Antibody variants against a Chitinophaga DUF7674 family protein

A helical arginine stood out at this site on the target, a DUF7674 family protein from Chitinophaga, because the starting antibody Fv met it with acidic side chains from both VH and VL. All structures and changes in binding described here were computed rather than measured.

Target: MIPDERIPELIRQQLPAFTAACGHSVSKVIHAFMEYTSALVKKGQLQEAGRCFRVAGVLYRNGSGLLKNAIENVYIYGISPLVDTHKQSLQGLLPLPLQQVRIQYHQI

Starting Fv: VH: EVQLQQSGPELVKPGASVKMSCKASGYTSDLYVIHWVKQKPGQGLEWIGYIIIEWGFIKYNEKFKGKATLTSDKSSSTAYMELSSLASEDSAVYYCARENDDGIIDYWGQGTLVTVSA VL: NIMMTQSPSSLAVSAGEKVTMSCKSSQSLKKDSGEPIELAWYQQKPGQSPKLLIYWASKRASGVPDRFTGSGSGTDFTLTISSVQAEDLAVYYCHQQLNGSTFGGGTKLEIK

Predicted structure:
Amino acid sequence: MIPDERIPELIRQQLPAFTAACGHSVSKVIHAFMEYTSALVKKGQLQEAGRCFRVAGVLYRNGSGLLKNAIENVYIYGISPLVDTHKQSLQGLLPLPLQQVRIQYHQI
Amino acid sequence: EVQLQQSGPELVKPGASVKMSCKASGYTSDLYVIHWVKQKPGQGLEWIGYIIIEWGFIKYNEKFKGKATLTSDKSSSTAYMELSSLASEDSAVYYCARENDDGIIDYWGQGTLVTVSA
Amino acid sequence: NIMMTQSPSSLAVSAGEKVTMSCKSSQSLKKDSGEPIELAWYQQKPGQSPKLLIYWASKRASGVPDRFTGSGSGTDFTLTISSVQAEDLAVYYCHQQLNGSTFGGGTKLEIK
Repeated sequence: MIPDERIPELIRQQLPAFTAACGHSVSKVIHAFMEYTSALVKKGQLQEAGRCFRVAGVLYRNGSGLLKNAIENVYIYGISPLVDTHKQSLQGLLPLPLQQVRIQYHQI
Repeated sequence: EVQLQQSGPELVKPGASVKMSCKASGYTSDLYVIHWVKQKPGQGLEWIGYIIIEWGFIKYNEKFKGKATLTSDKSSSTAYMELSSLASEDSAVYYCARENDDGIIDYWGQGTLVTVSA
Repeated sequence: NIMMTQSPSSLAVSAGEKVTMSCKSSQSLKKDSGEPIELAWYQQKPGQSPKLLIYWASKRASGVPDRFTGSGSGTDFTLTISSVQAEDLAVYYCHQQLNGSTFGGGTKLEIK
């Protein structure tokens, strides 16, 4: 299980431009990661957004219960409107386990 | 295309240690998750653990803690496994296998044969 | 901690016959609604590395012939080969990733 305190550092190792890791809570870090990913999508930087999705996938499979919940409820929730809007270009970039979370999360 | 190139066979004496390698290449993943699996002659597959090469994060099967030590070299995309205090029951083929972006073990190296002989 | 029990340990059939082999987990592999069941099947031919056949209990890996079918849920899973070919001579392993990683003991398929 990946230690929660290492999450900002681990993200930065793969994505050096990610710098919004001021908070110590998992939820704050994952929110910043979601916003970072969203900005890349809006700029059309889909290769880098795909890197973000793959990093999120590894964190999700290897993280604590808190991290898994943050990826489901903050990250996937926050990016789903963009994935829905850009389905043709983003459909194949999201790892399948995270795609399943997105489908299930579409409950009211 | 994915390639997992494992180091060559090892013939070692009881009580010694051996370190083998698994070099990953040919895929676009940013994080290489490498599993290690033991197979004694004529027997089944037994999971040892995995390492995330770039992060050095390791998970062991409890049975192999103290026997196997997983390490990695990020710059060469290489995973290593060291087996210590070798005994006859450690004679086996040791596979590395990669976990794809969906979390599925979908590609295996050719295996490294370890023979422990007096 | 999840034990995987396969049966039979071996069987021999004629080419063209249907084969079904069983894999049973000591705990349910069922997840929350809609999540994939982390159960896979691997084929290992003599002298070769294992090859992925089925993932998520029932999804066929790329390049795997249609004659291979995975099914099951909970604790009981099956691999079916609808018309066995000579090249299907192998040991077949089931595998779980819900908690750690555990392989079954294997089912050896021989062709008469």

Numbering runs sequentially along each chain. Binder residues always carry VH or VL, and unprefixed residues belong to the target.

That arginine, R61, formed salt bridges with VH E99 and VL E38. Further along its helix, R51 and R54 paired with VH D30. CDR-H2 covered a largely nonpolar patch including I2, L10, V55, V58 and L59, while CDR-L1 lay near E72 and Q104. Each variant was made from the running best, initially this Fv, and compared with it.

1. VH I52->M with VH F57->H was predicted to be severely damaging. In CDR-H2, VH I52 had only grazed V58 and N62, while VH F57 had rested against M1 and I2. The variant could not be placed reliably on the target, so its contacts were unknown. A more polar ring may have suited that surface poorly, or the longer methionine may have disturbed the loop, but the effects could not be separated.

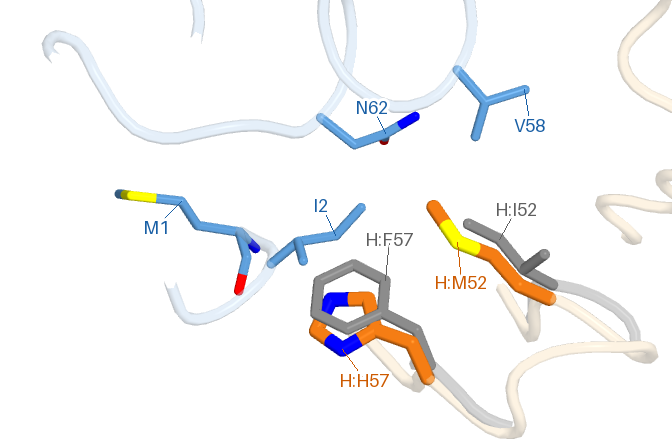
VH F57->H and VH I52->M near M1, I2, V58 and N62, with old side chains in gray, new ones in orange and target residues in blue. In every panel, a dashed line is a polar contact in that particular model; a bond that most other predictions lack is treated as absent in the text.

2. With VH D30->N and VH W55->F, the modelled interface deteriorated sharply. The CDR-H1 aspartate had supplied a charge opposite R51 and R54. The CDR-H2 tryptophan had spread across the nonpolar patch and hydrogen-bonded to the backbone of L10. No dependable binding geometry emerged, and this variant alone could not show which loss mattered.

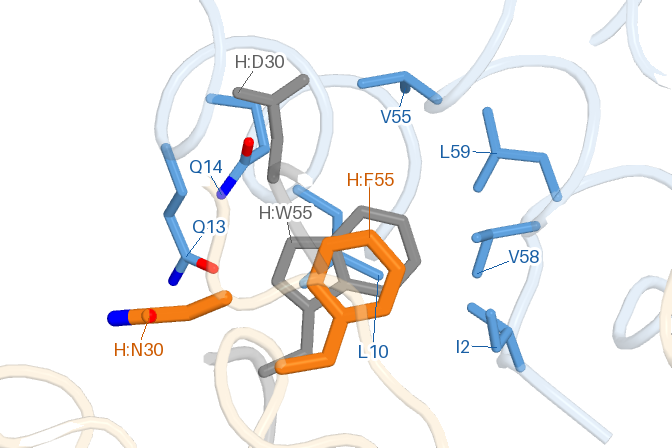
VH W55->F and VH D30->N, with target residues including L10, Q14, V55 and L59.

3. VL K31->E was predicted to be tolerated, without displacing the running best. Neither side chain kept a consistent contact with the target from this CDR-L1 position, which probably explained why reversing the charge mattered so little.

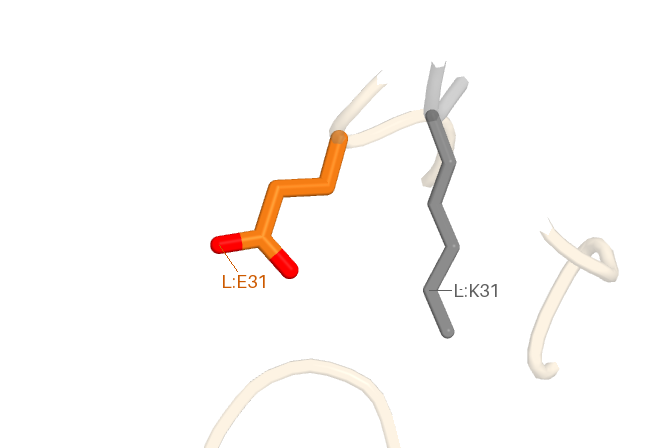
VL K31->E, with no target residue near enough to be drawn.

4. Pairing VH I52->F with VL G34->A made the modelled interface much worse. The phenylalanine lay against V58. In CDR-L1, where glycine had skimmed Q100 and Q104, alanine touched V101 and Y105 and hydrogen-bonded through its backbone to Y60 and E72. Other contacts appeared too, but VH D30 lost its hold on Q14, R51 and R54. The added bulk may have reseated the Fv at the expense of CDR-H1, though neither edit could be singled out.

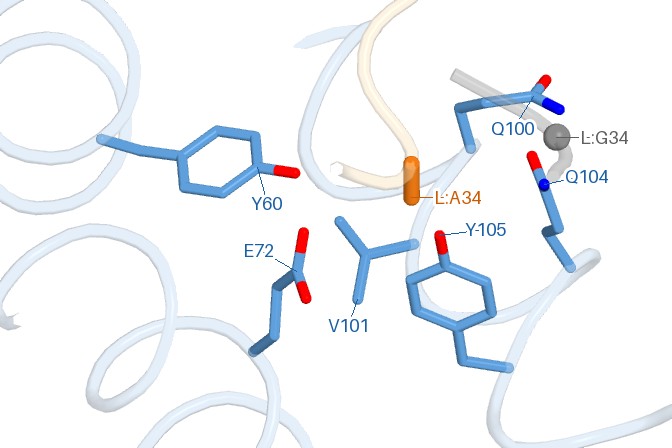
VL G34->A among Y60, E72, V101 and Y105, with the old binder laid onto the new pose.

5. VH D102->T together with VL E38->L was predicted to do heavy damage. The CDR-H3 aspartate had hydrogen-bonded to the backbone of L96, a residue that threonine hardly reached. Leucine gave up the salt bridge to R61 and found no lasting replacement. The Fv also shifted, losing hydrogen bonds to Q14 and Q104, so one or both acids probably helped set its orientation.

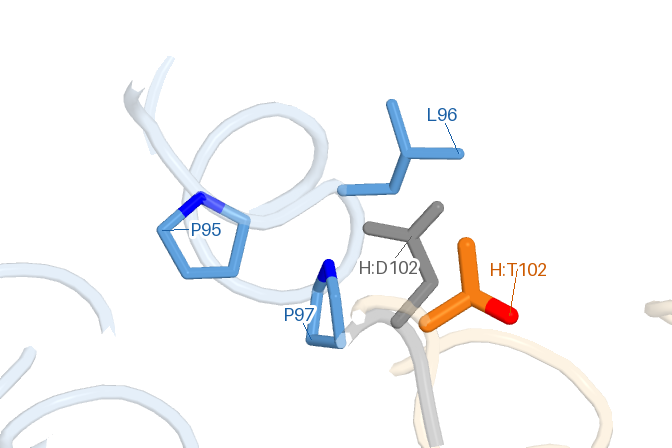
VH D102->T beside P95, L96 and P97.

6. The modelled interface deteriorated after VH D30->W and VH L31->V, though less steeply than in the earlier losses. Tryptophan leaned on R54 but could not reproduce the aspartate's salt bridges. Valine kept the leucine's contacts with Q14 and V58 while falling short of V55. Lost charge pairing, reduced nonpolar coverage or both could have been responsible.

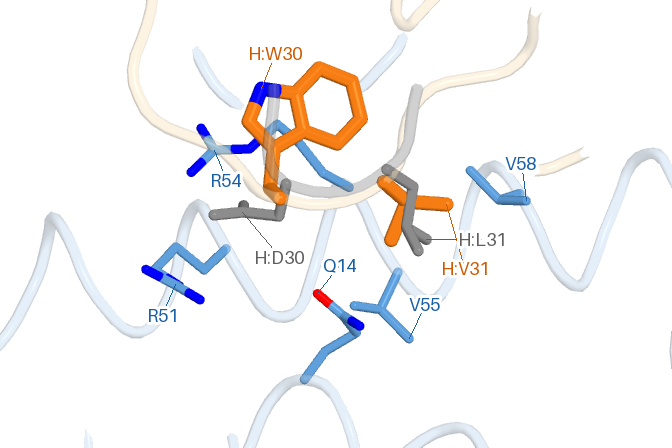
VH D30->W and VH L31->V with Q14, R51, R54, V55 and V58.

7. VL S33->F plus VL E35->R left predicted binding about where it was. Serine had offered a backbone hydrogen bond to Q104, whereas phenylalanine nestled against E72, V101, Q104 and Y105. Arginine replaced a like-charge encounter with E72 by a salt bridge and hydrogen-bonded to Y60. These attractive contacts did not explain the lack of gain, and neither edit was kept.

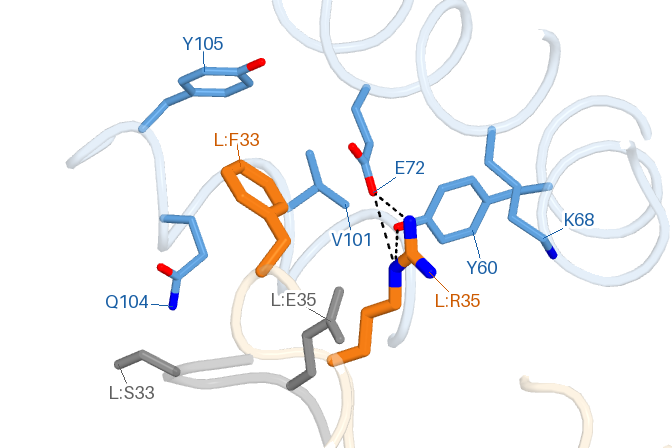
VL E35->R and VL S33->F near Y60, E72, V101, Q104 and Y105.

8. VH D101->E was predicted to be neutral and was not carried forward. This CDR-H3 aspartate already lay against R54, and the longer glutamate added a salt bridge to it. Such pairs often barely repay the cost of shedding water, which may have been the case here.

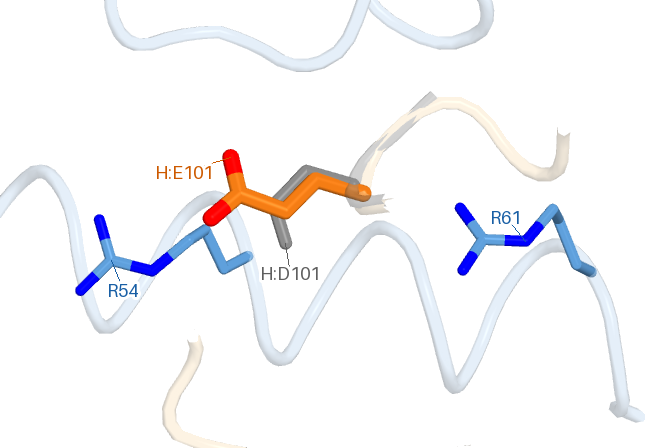
VH D101->E with R54 and R61.

9. Combining VH E99->R and VH D102->P caused a large deterioration in the modelled interface. The first edit put a positive charge where an acid had paired with R61, and the second removed the side chain that had bonded to the L96 backbone. No trustworthy pose was obtained. Charge repulsion was a plausible cause, as was proline's restriction of CDR-H3.

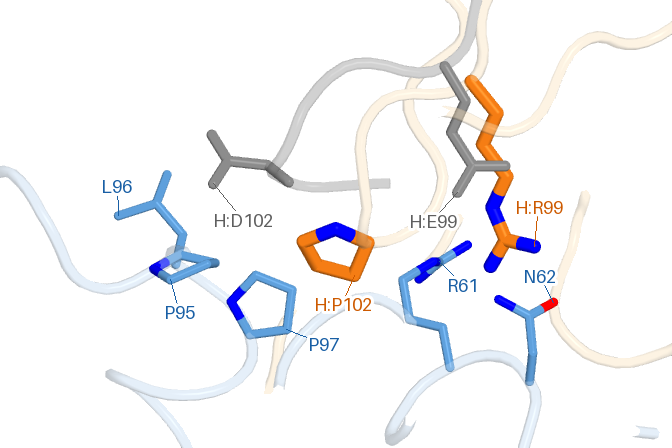
VH D102->P and VH E99->R near R61, L96 and P97, with the variant laid onto the earlier design's pose.

10. VH D101->W and VL E35->I were predicted to be tolerated, and the running best stayed. Tryptophan contacted R54, just as aspartate had. Isoleucine removed the negative charge near E72 and settled against Y60, while VL S33 lost its hydrogen bond to Q104. The changes may each have been minor, or they may have cancelled.

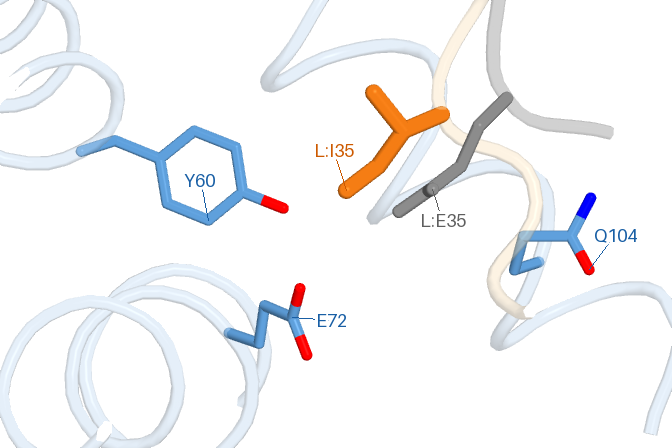
VL E35->I beside Y60, E72 and Q104.

11. On its own, VH D30->N made no appreciable difference to predicted binding and was not adopted. Asparagine lost the salt bridges but stayed against R51 and hydrogen-bonded to Q14 and R54. A neutral polar group therefore seemed sufficient here, which turned suspicion toward the other edit in variant 2.

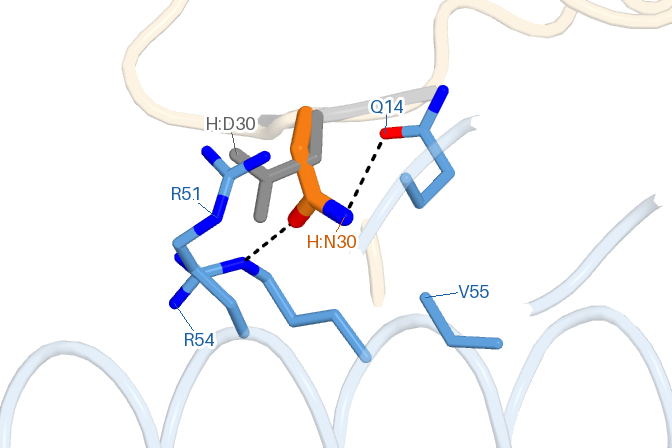
VH D30->N with Q14, R51, R54 and V55.

12. The modelled interface held level with VL S33->K, so the running best was retained. Lysine preserved the backbone hydrogen bond to Q104 and added a salt bridge to E72. As in variant 7, giving E72 a positive partner brought no evident benefit.

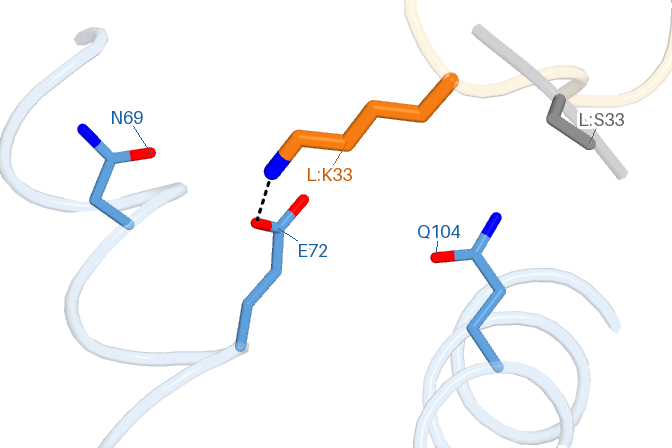
VL S33->K near N69, E72 and Q104.

13. VH W55->F alone was predicted to be highly damaging. Phenylalanine still touched I2, L10, Q14 and V58, but it no longer reached V55 or L59 and had no ring NH to donate to the L10 backbone. VH D30 also lost its backbone hydrogen bond to Q14. The patch apparently favored the indole's combination of breadth and hydrogen bonding, and this edit could account for much of the loss in variant 2.

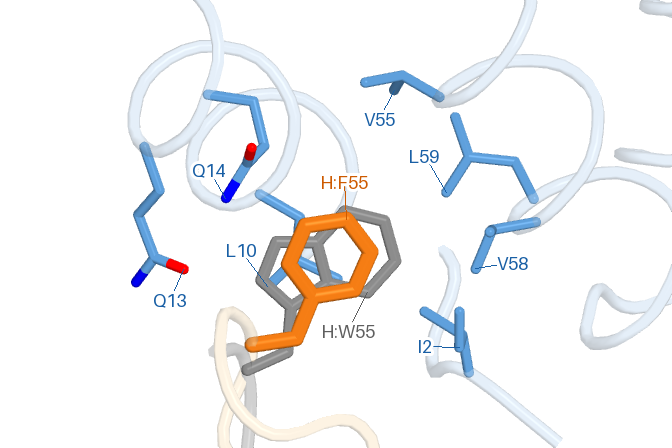
VH W55->F among I2, L10, Q14, V55, V58 and L59.

14. With VH D101->Y, the modelled interface improved, and this variant became the running best. Tyrosine kept the contact with R54 and extended to V58. Aspartate, glutamate and tryptophan had all met R54 without engaging V58, so the gain probably came from fitting against that nonpolar neighbor, rather than from size or aromatic character alone.

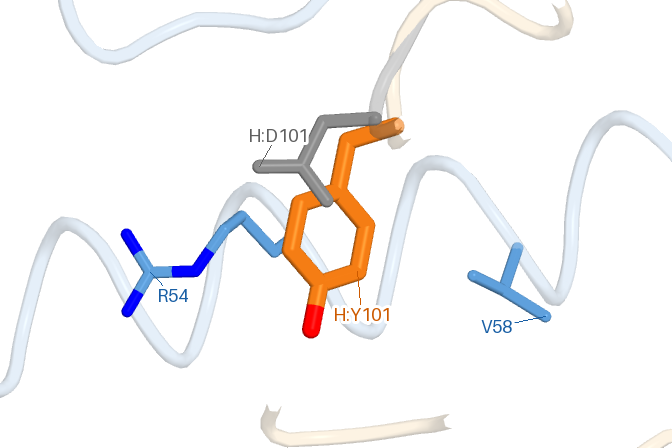
VH D101->Y beside R54 and V58.

15. VH F57->L with VH G103->N was predicted to be advantageous, and both edits joined VH Y101 in the running best. In the preceding design, phenylalanine had contacted I2, whereas leucine touched both I2 and N62. In CDR-H3, asparagine lay against R61, which glycine had only brushed, and VH Y101 gained a contact with P95. Closer packing in either loop could have produced the improvement.

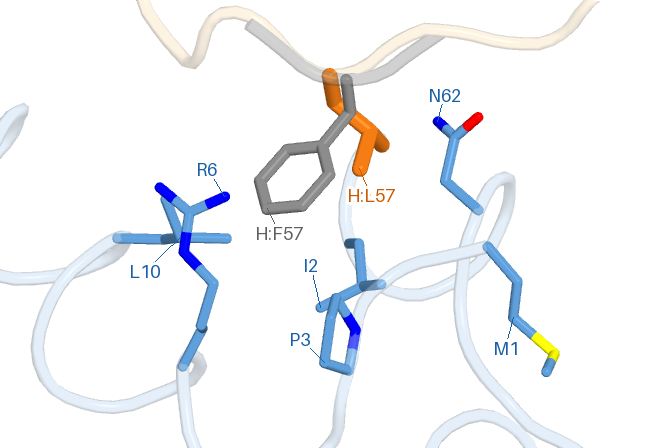
VH F57->L with target residues including M1, I2, L10 and N62.

16. The reversion VH L57->F was predicted to be tolerated but no better, so leucine stayed. Phenylalanine kept the contacts with I2 and N62 and added M1. Since the two side chains performed alike with VH N103 present, the gain in variant 15 most likely came from the asparagine.

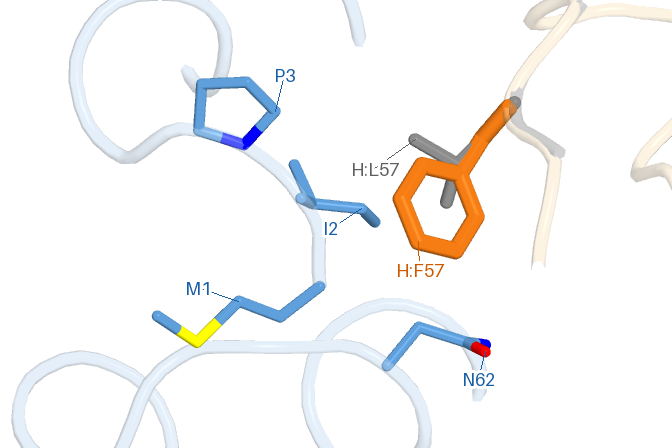
VH L57->F near M1, I2, P3 and N62.

The overall best was variant 15, carrying VH F57->L, VH D101->Y and VH G103->N. Its interface was modelled with confidence, and its predicted binding was far better than that of the starting Fv.

Final Fv: VH: EVQLQQSGPELVKPGASVKMSCKASGYTSDLYVIHWVKQKPGQGLEWIGYIIIEWGLIKYNEKFKGKATLTSDKSSSTAYMELSSLASEDSAVYYCARENYDNIIDYWGQGTLVTVSA VL: NIMMTQSPSSLAVSAGEKVTMSCKSSQSLKKDSGEPIELAWYQQKPGQSPKLLIYWASKRASGVPDRFTGSGSGTDFTLTISSVQAEDLAVYYCHQQLNGSTFGGGTKLEIK

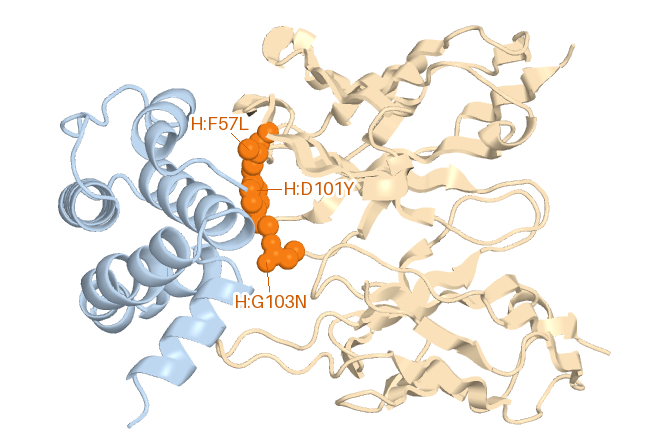
The whole final complex, with the target in pale blue, the binder in pale orange and the side chains changed from the start as orange spheres.

Taken together, the predictions favored a binder that covered the helix running through R54, V58 and R61, along with the adjoining nonpolar patch. The clearest preference was for VH W55, whose broad ring also bonded to the L10 backbone. The gains pointed to CDR-H3, with VH Y101 spanning R54, V58 and P95 and, by inference, VH N103 filling space beside R61. VH position 57 accepted leucine or phenylalanine, and VH position 30 accepted aspartate or asparagine.

The predictions also favored keeping the acids VH E99 and VL E38 opposite R61, VH D102 at the L96 backbone, the aliphatic VH L31 and VH I52, and the small VL G34, although that evidence came only from paired edits. They argued against shrinking VH W55 and, less directly, against facing R61 with arginine at VH position 99 or putting bulky rings at VH positions 30 and 52. Extra salt bridges to R54 or E72 offered no predicted advantage, whereas closer packing around V58 and R61 accompanied the improvements.